# Fitting a minibinder to a ferric uptake regulator

How do you grip a surface that is both oily and charged? On this ferric uptake regulator, a Fur family protein from Prevotellaceae, exposed hydrophobic side chains sit among lysine, arginine and aspartate. Covering the hydrophobic groups can pay, but stripping water from the charges has a price.

Target sequence: MDEKTSIDLLSSHGIKPTSNRILVVKALAAEEYPSTLMELESHLVSVDKSGIFRALTLFRDHHLVHSIEDGEGGIRYELCLSHGNDDEDDDLHVHFYCEKCHRIFCLYDTPVPSVGLPRGFTRESCNYVVKGICAECNRQKT

Starting binder, a 65-residue helical miniprotein: SRFTDEEKERIFDYLLENNPRLFDELLRRFEAKMKGRGAQHVDELFDEAFEEFLEDNEEYARRIL

Co-folded model of the target and the binder:
């Protein structure tokens, strides 16, 4: 992702494009899978962990990224590149954690099952994580 | 502040790497401060949340250093 595209993306989400914010967007865009803060930091020599954390929290607040709890005590981040109509749907797909390669797979075509709540409960979000061995890691067993 | 900038950086890194429950508490404090305030105050709101967190957890934070 080039610098102009990063600036336009930040601006379209109401985020002032500072040098550090542009670098974090580029690092997120370079990753094929949702990334931890430490993985992002390894690609960002000039931005410390708290600087990355502040940027990611701002991006989530402005719907530029979403966070995924990986079921292992960690949090992963990825860009929300879907058109704005998908914000309500992002919580509705299954995530898969591979115990071999430690990647999170976003299963966009696998909806989270509908769950009835007790009276007076309001749903604000959900996170459905399946753990196992991904297809690539299964192929390498042979 | 009772902690230097260098000390705060060390504490933050330690929490992120070693104590996800307390790190989540810091995140919740920061998010609560951001509610209704908007993006233009992100750094100030983080600093405020982290200072309050450190004040409430000073003994633990000292042990990290």
């Amino acid at each position: 992702m080039d610098e102009k595209t990063s600036i336009d993306l930040l601006s379209s989400h109401g985020i002032k494009p500072t040098s550090n914010r542009i670098l974090v967007v580029k690092a997120l865009a370079a990753e094929e899978y949702p990334s931890t803060l430490m993985e992002l930091e390894s690609h960002l020599v000039s931005v410390d962990k708290s600087g990355i954390f502040r940027a990611l929290t701002l991006f989530r607040d402005h719907h530029l990224v979403h966070s995924i709890e990986d079921g292992e005590g960690g949090i992963r981040y990825e860009l929300c590149l879907s058109h704005g109509n998908d914000d309500e749907d992002d919580d509705l797909h299954v995530h898969f954690y591979c115990e071999k390669c430690h990647r999170i797979f976003c299963l966009y075509d696998t909806p989270v099952p509908s769950v009835g709540l007790p009276r007076g409960f309001t749903r604000e979000s959900c996170n459905y994580v399946v753990k196992g061995i991904c297809a690539e890691c299964n192929r390498q067993k042979t | 502040s009772r902690f230097t900038d260098e000390e705060k950086e060390r504490i933050f890194d330690y929490l992120l790497e070693n104590n996800p429950r307390l790190f989540d508490e810091l995140l919740r404090r920061f998010e609560a401060k951001m509610k209704g305030r908007g993006a233009q105050h992100v750094d100030e709101l983080f600093d405020e949340a982290f200072e309050e967190f450190l004040e409430d957890n000073e003994e633990y934070a000292r042990r990290i250093l």

The structures here are computed, not measured, so read every effect on binding as a prediction. Each mutant is made from the best design so far and compared with it, beginning with the starting binder.

## L16K

Leu16, in the binder's first helix, packs against the target's Leu37 and Lys49. Does L16K raise predicted binding?

Result: It doesn't; it lowers it. The mutant has no reliable modelled pose. Lysine probably suffers from bringing a positive charge to a hydrophobic contact beside another lysine. Leu16 stays.

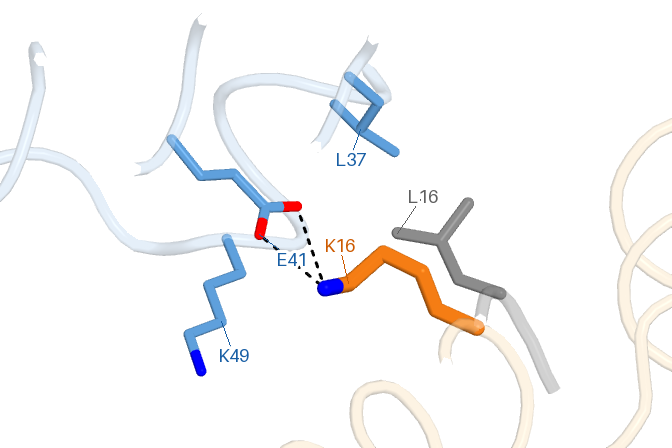
L16K with the target's Leu37, Glu41 and Lys49, showing the old side chain in gray, the new one in orange and target residues in blue. Here and below, any dashes link polar atoms that lie close in one sampled model; some don't hold up in repeat predictions, and the text doesn't count them.

## F30A

The binder's Phe30, in the second helix, lies against the target's Phe53, Arg54 and Thr57. After F30A, how well is the binder predicted to bind?

Result: Far less well than before, with no convincing placement on the target. Alanine's methyl group is likely too small to cover this patch, so the mutation is dropped.

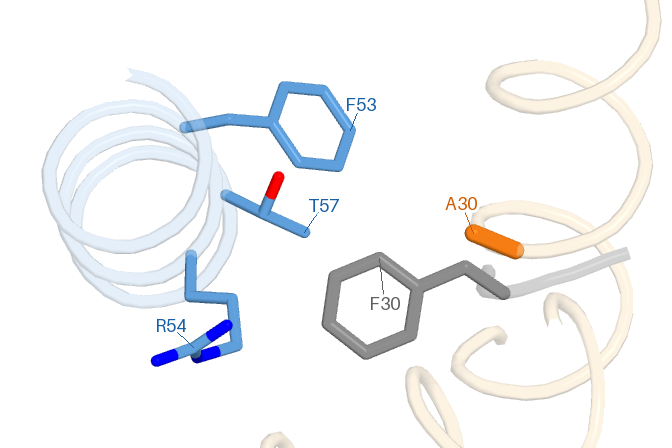
F30A with the target's Phe53, Arg54 and Thr57.

## L27F

One turn back along that helix, the binder's Leu27 touches the target's Phe53. Does L27F weaken or strengthen modelled binding?

Result: It weakens it, and the docking becomes uncertain. Pairing aromatic rings can be favorable, but a broad, rigid ring may not fit here as a more flexible side chain does. The starting design remains ahead.

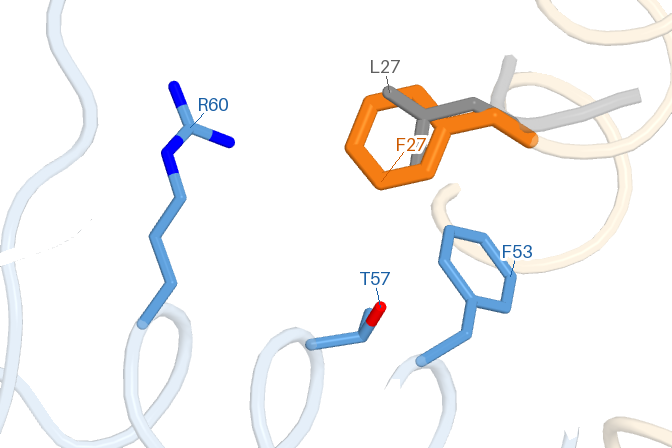
L27F with the target's Phe53, Thr57 and Arg60.

## E17M

Glu17, in the binder's first helix, rests on the target's Met38 and forms a salt bridge with Lys49. Would the E17M mutant be predicted to bind better or worse than the best design so far?

Result: Neither; about the same. Methionine keeps the Met38 contact and gives up the salt bridge. Perhaps that ion pair is worth little, or hydrophobic packing makes up for it. Glu17 is retained.

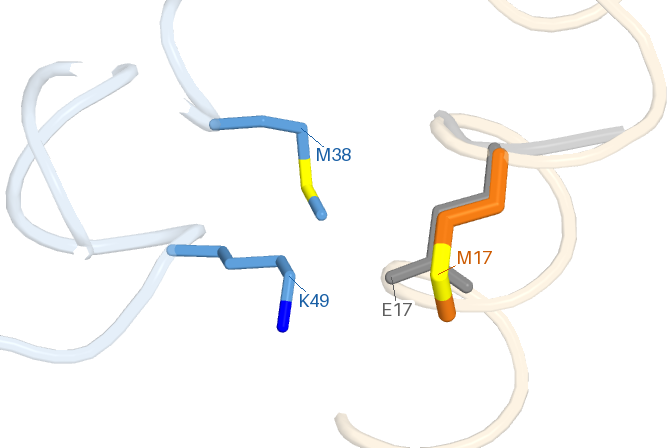
E17M with the target's Met38 and Lys49.

## M34Y

Further along the binder's second helix, Met34 meets the target's Thr57 and Asp61. Can the M34Y mutant out-bind the best design so far in the model?

Result: No, it is predicted to fall short, and its position on the target is unclear. Methionine can bend to follow a surface, which tyrosine's ring probably cannot match here. Met34 stays.

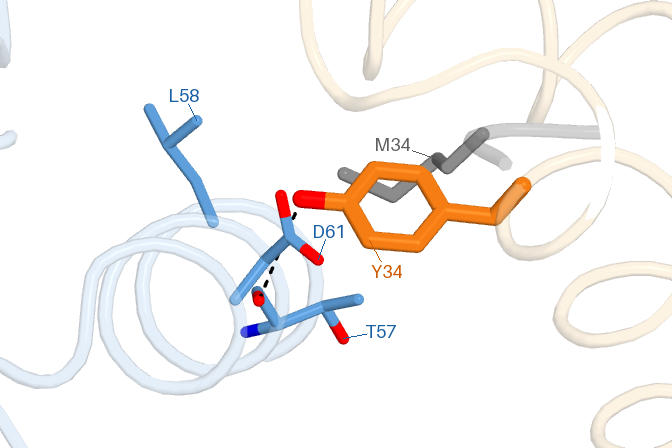
M34Y with the target's Thr57, Leu58 and Asp61.

## L27E

Back at binder position 27, leucine packs against the target's Phe53. What would you expect from L27E?

Result: Expect stronger binding, according to the model. Glutamate still touches Phe53 and adds a salt bridge to the target's Arg60. Its methylene groups seem to supply enough packing while its carboxylate reaches a positive charge, a pairing neither leucine nor phenylalanine can offer. This becomes the best design so far, and Glu27 is carried forward.

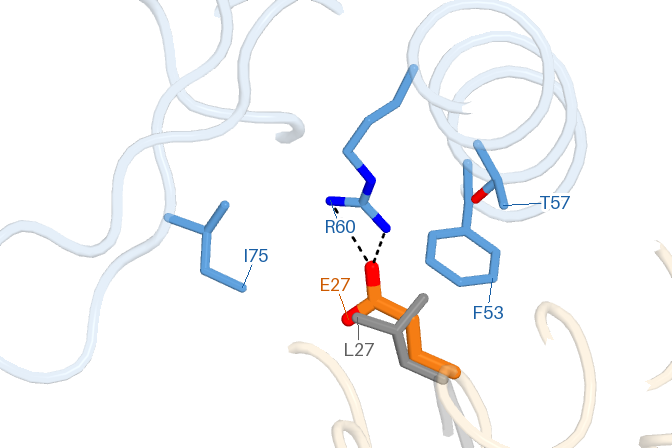
L27E with the target's Phe53, Thr57, Arg60 and Ile75.

## F23Y

Phe23, early in the binder's second helix, also leans on the target's Phe53. Does adding a hydroxyl with F23Y raise predicted binding?

Result: It doesn't; it lowers it. Tyrosine keeps the Phe53 contact, while the binder's Leu16 gains the target's Met38 and the binder's Met34 gains Thr57. These contacts don't explain the decline, though partly burying a hydroxyl could be costly. Phe23 is kept.

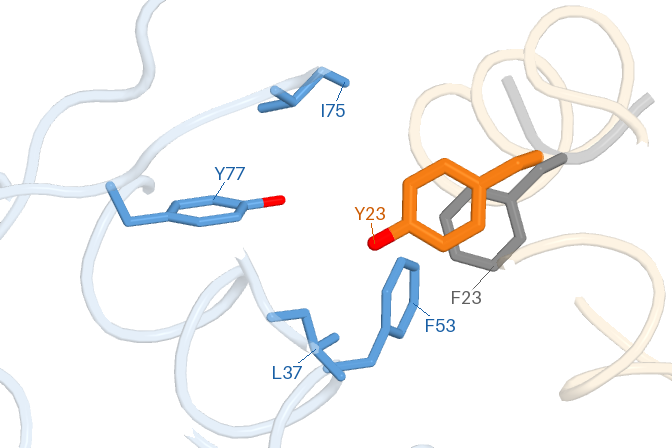
F23Y with the target's Leu37, Phe53, Ile75 and Tyr77.

## D24F

Next door, the binder's Asp24 makes no consistent contact with the target. After D24F, how well is the binder expected to bind?

Result: Probably about as well as before. The ring reaches the target's Ile75, and the binder's Met34 picks up Thr57. A contact at the rim may remain too exposed to solvent to matter much. The mutation is not adopted.

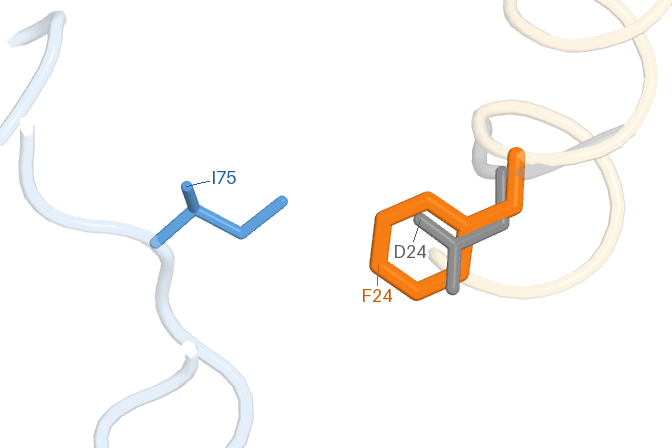
D24F with the target's Ile75.

## F46V

In the binder's third helix, Phe46 sits against the target's Phe53 and Arg54. Does F46V weaken or strengthen predicted binding?

Result: It weakens it sharply, leaving no trustworthy bound arrangement. Valine is hydrophobic, but it probably lacks the reach and flat face that let phenylalanine cover a neighboring ring and an arginine side chain. Phe46 stays.

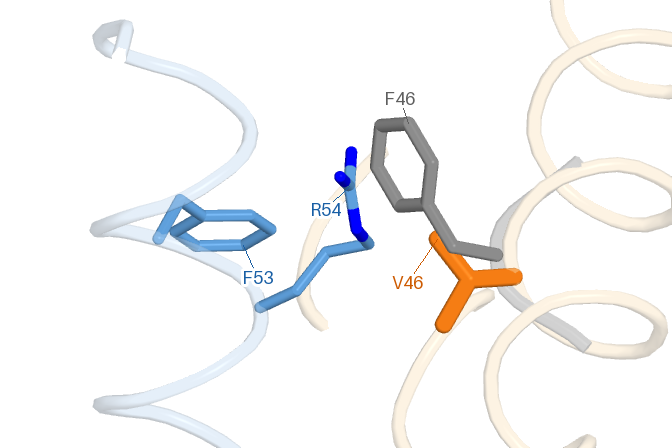
F46V laid onto the earlier design's pose, with the target's Phe53 and Arg54.

## V42F

A turn earlier, the binder's Val42 nestles against the target's Arg54 and Leu58. Would the V42F mutant bind better or worse than the best design so far, as modelled?

Result: Much worse, by prediction, and without a well-defined pose. The likely problem is crowding, with a large ring in a space suited to a compact side chain. The mutation is discarded.

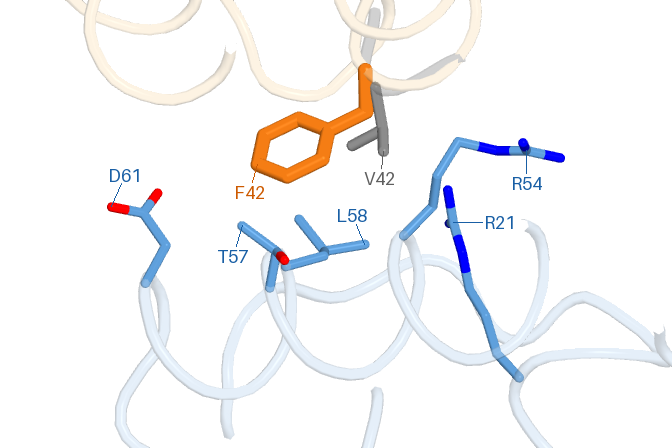
V42F with the target's Arg21, Arg54, Thr57, Leu58 and Asp61.

## F46D

The binder's Phe46 contacts the target's Phe53 and positively charged Arg54. Can the F46D mutant, with an acid here, beat the best design so far in predicted binding?

Result: No, it falls far short, and the model cannot place it with confidence. Any attraction to Arg54 apparently fails to replace the ring's packing. Together with valine, this suggests that position 46 needs a large nonpolar surface. Phe46 is kept again.

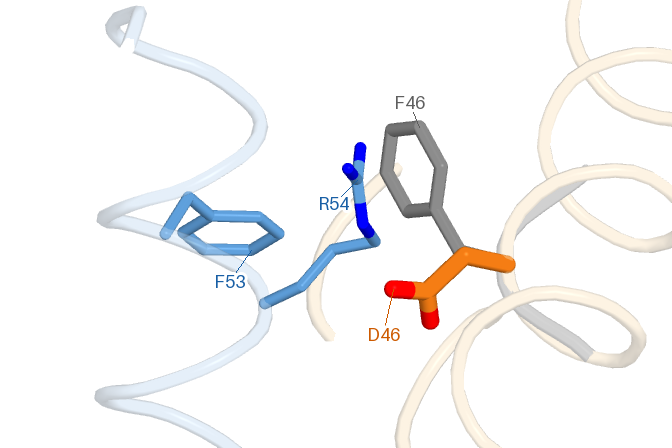
F46D laid onto the earlier design's pose, with the target's Phe53 and Arg54.

## V42D

The binder's Val42 also borders the target's Arg54, as well as Leu58. What would you expect from V42D?

Result: Expect weaker binding, the model says. Aspartate forms a salt bridge with the target's Arg21 but loses valine's packing. Elsewhere, the binder's Ala39 meets the target's His62, and the binder's Gln40 hydrogen-bonds to the backbone of the target's Gly14. These gains apparently cannot repay the lost packing. Val42, both small and nonpolar, stays.

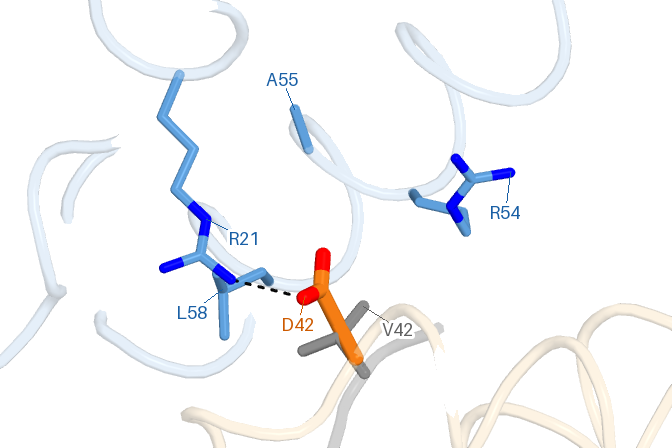
V42D with the target's Arg21, Arg54, Ala55 and Leu58.

## D24M

The binder's Asp24 has no regular partner on the target. Does a long, flexible side chain, through D24M, raise predicted binding?

Result: It doesn't; binding is flat. Methionine touches the target's Glu69 and Ile75, while the binder's Pro20 gains Gly73 and its Met34 gains Thr57. As with phenylalanine, extra contact at this edge seems to buy little. Asp24 remains.

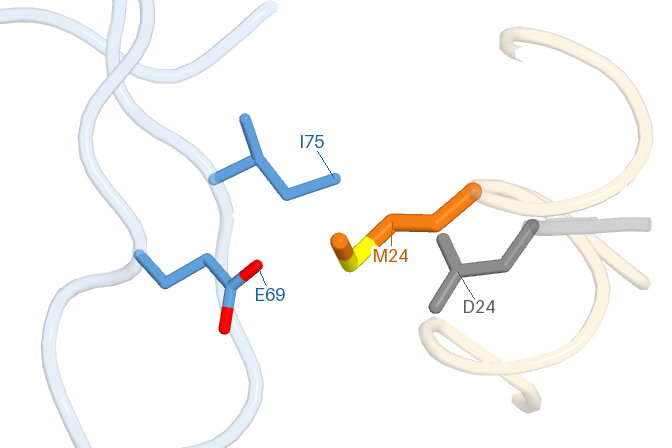
D24M with the target's Glu69 and Ile75.

## F23A

The ring of the binder's Phe23 packs against the target's Phe53. After F23A, how well does the modelled binder bind?

Result: Far less well, by prediction. Alanine only grazes Phe53, and new contacts from the binder's Glu17 to Lys49 and from its Met34 to Thr57 do not rescue it. With tyrosine also worse, this spot appears to want a full ring without a polar tip. Phe23 stays.

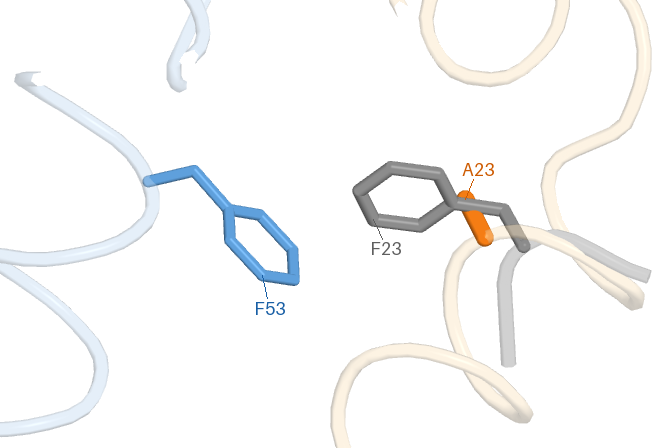
F23A with the target's Phe53.

## F12A

Phe12, in the binder's first helix, spans the target's Lys49, Ser50 and Phe53. Does F12A weaken or strengthen predicted binding?

Result: It weakens it greatly, and no dependable pose emerges. Removing the ring probably leaves a gap beside Phe53, and may also loosen the packing of the binder's own helices. Phe12 is retained.

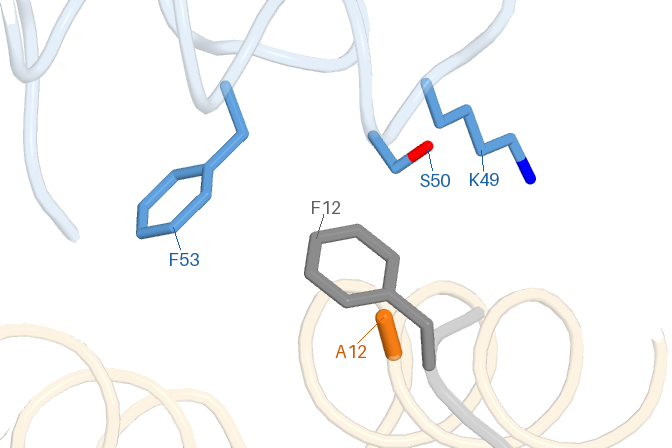
F12A with the target's Lys49, Ser50 and Phe53.

## D13L

The binder's Asp13 lies against the target's Lys49. Would the D13L mutant be predicted to bind better or worse than the best design so far?

Result: Worse. Leucine still packs against Lys49, so the contacts alone don't account for the drop. A plausible cause is the loss of a negative charge near the lysine's amino group. Asp13 stays.

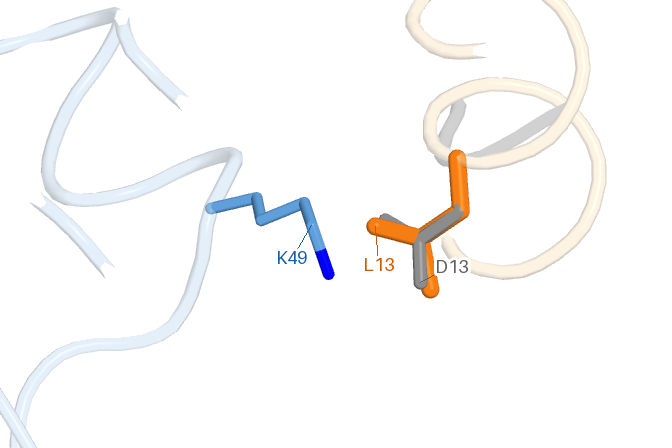
D13L with the target's Lys49.

## F30L

The binder's Phe30 covers the target's Phe53, Arg54 and Thr57. Can the F30L mutant out-bind the best design so far in the model?

Result: Yes, it is predicted to, by a wide margin. Leucine keeps Phe53 and Thr57 but lets go of Arg54. Around it, the binder's Met34 and Ala39 leave the target's Leu58, with Met34 gaining Thr57 and Ala39 gaining Asp61. The binder's Asp43 also forms a salt bridge with the target's Arg21.

Leucine may preserve the hydrophobic cover that alanine lacked while letting the helices settle more comfortably than phenylalanine allows. Leu30 is carried forward.

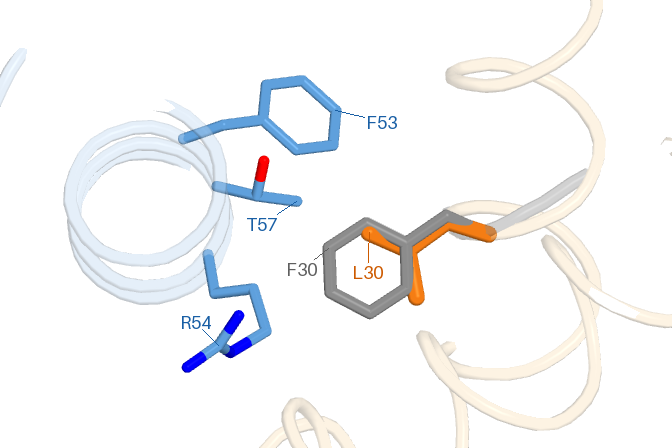
F30L with the target's Phe53, Arg54 and Thr57.

## The overall best design

The best design combines L27E and F30L. It has a confidently modelled interface and is predicted to bind far better than the starting binder.

Final sequence: SRFTDEEKERIFDYLLENNPRLFDELERRLEAKMKGRGAQHVDELFDEAFEEFLEDNEEYARRIL

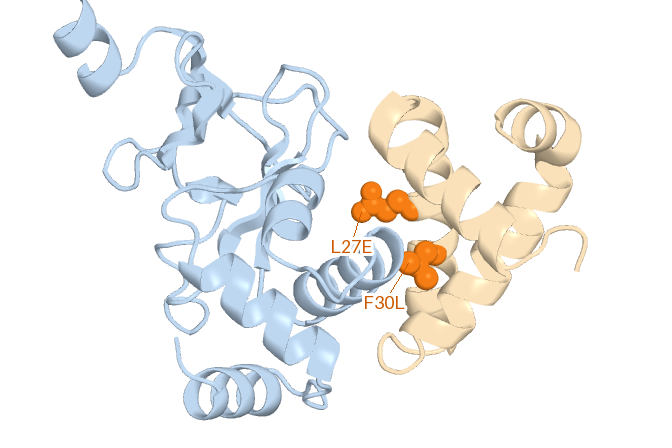
The whole final complex, with the target in pale blue, the binder in pale orange and the side chains that differ from the start as orange spheres.

## What this target wants from a binder

The predictions favor a closely fitted hydrophobic cluster around the target's Phe53. That means phenylalanine at binder positions 12, 23 and 46, and the medium-sized leucine at 30. At the flanks, they favor keeping Leu16 against the target's Leu37, flexible Met34 over Thr57 and Asp61, and compact Val42 against Arg54 and Leu58.

Around this cluster, the modelled binder answers the target's positive charges with acids. Glu27 pairs with Arg60, and Asp13, which fares better than leucine, pairs with Lys49 in the final design. Glu31 also bridges to Arg60, and Asp43 to Arg21 and Arg54, though neither was mutated. Positions 17 and 24 look tolerant of the hydrophobic replacements tried.

The predictions argue against shrinking the cluster's side chains at 12, 23 or 30 to alanine or at 46 to valine, adding a hydroxyl at 23, or putting aromatic rings at 27, 34 or 42. They also disfavor lysine at 16 and aspartate at 42 or 46. A new salt bridge looks most useful when the side chain can make it while keeping its packing.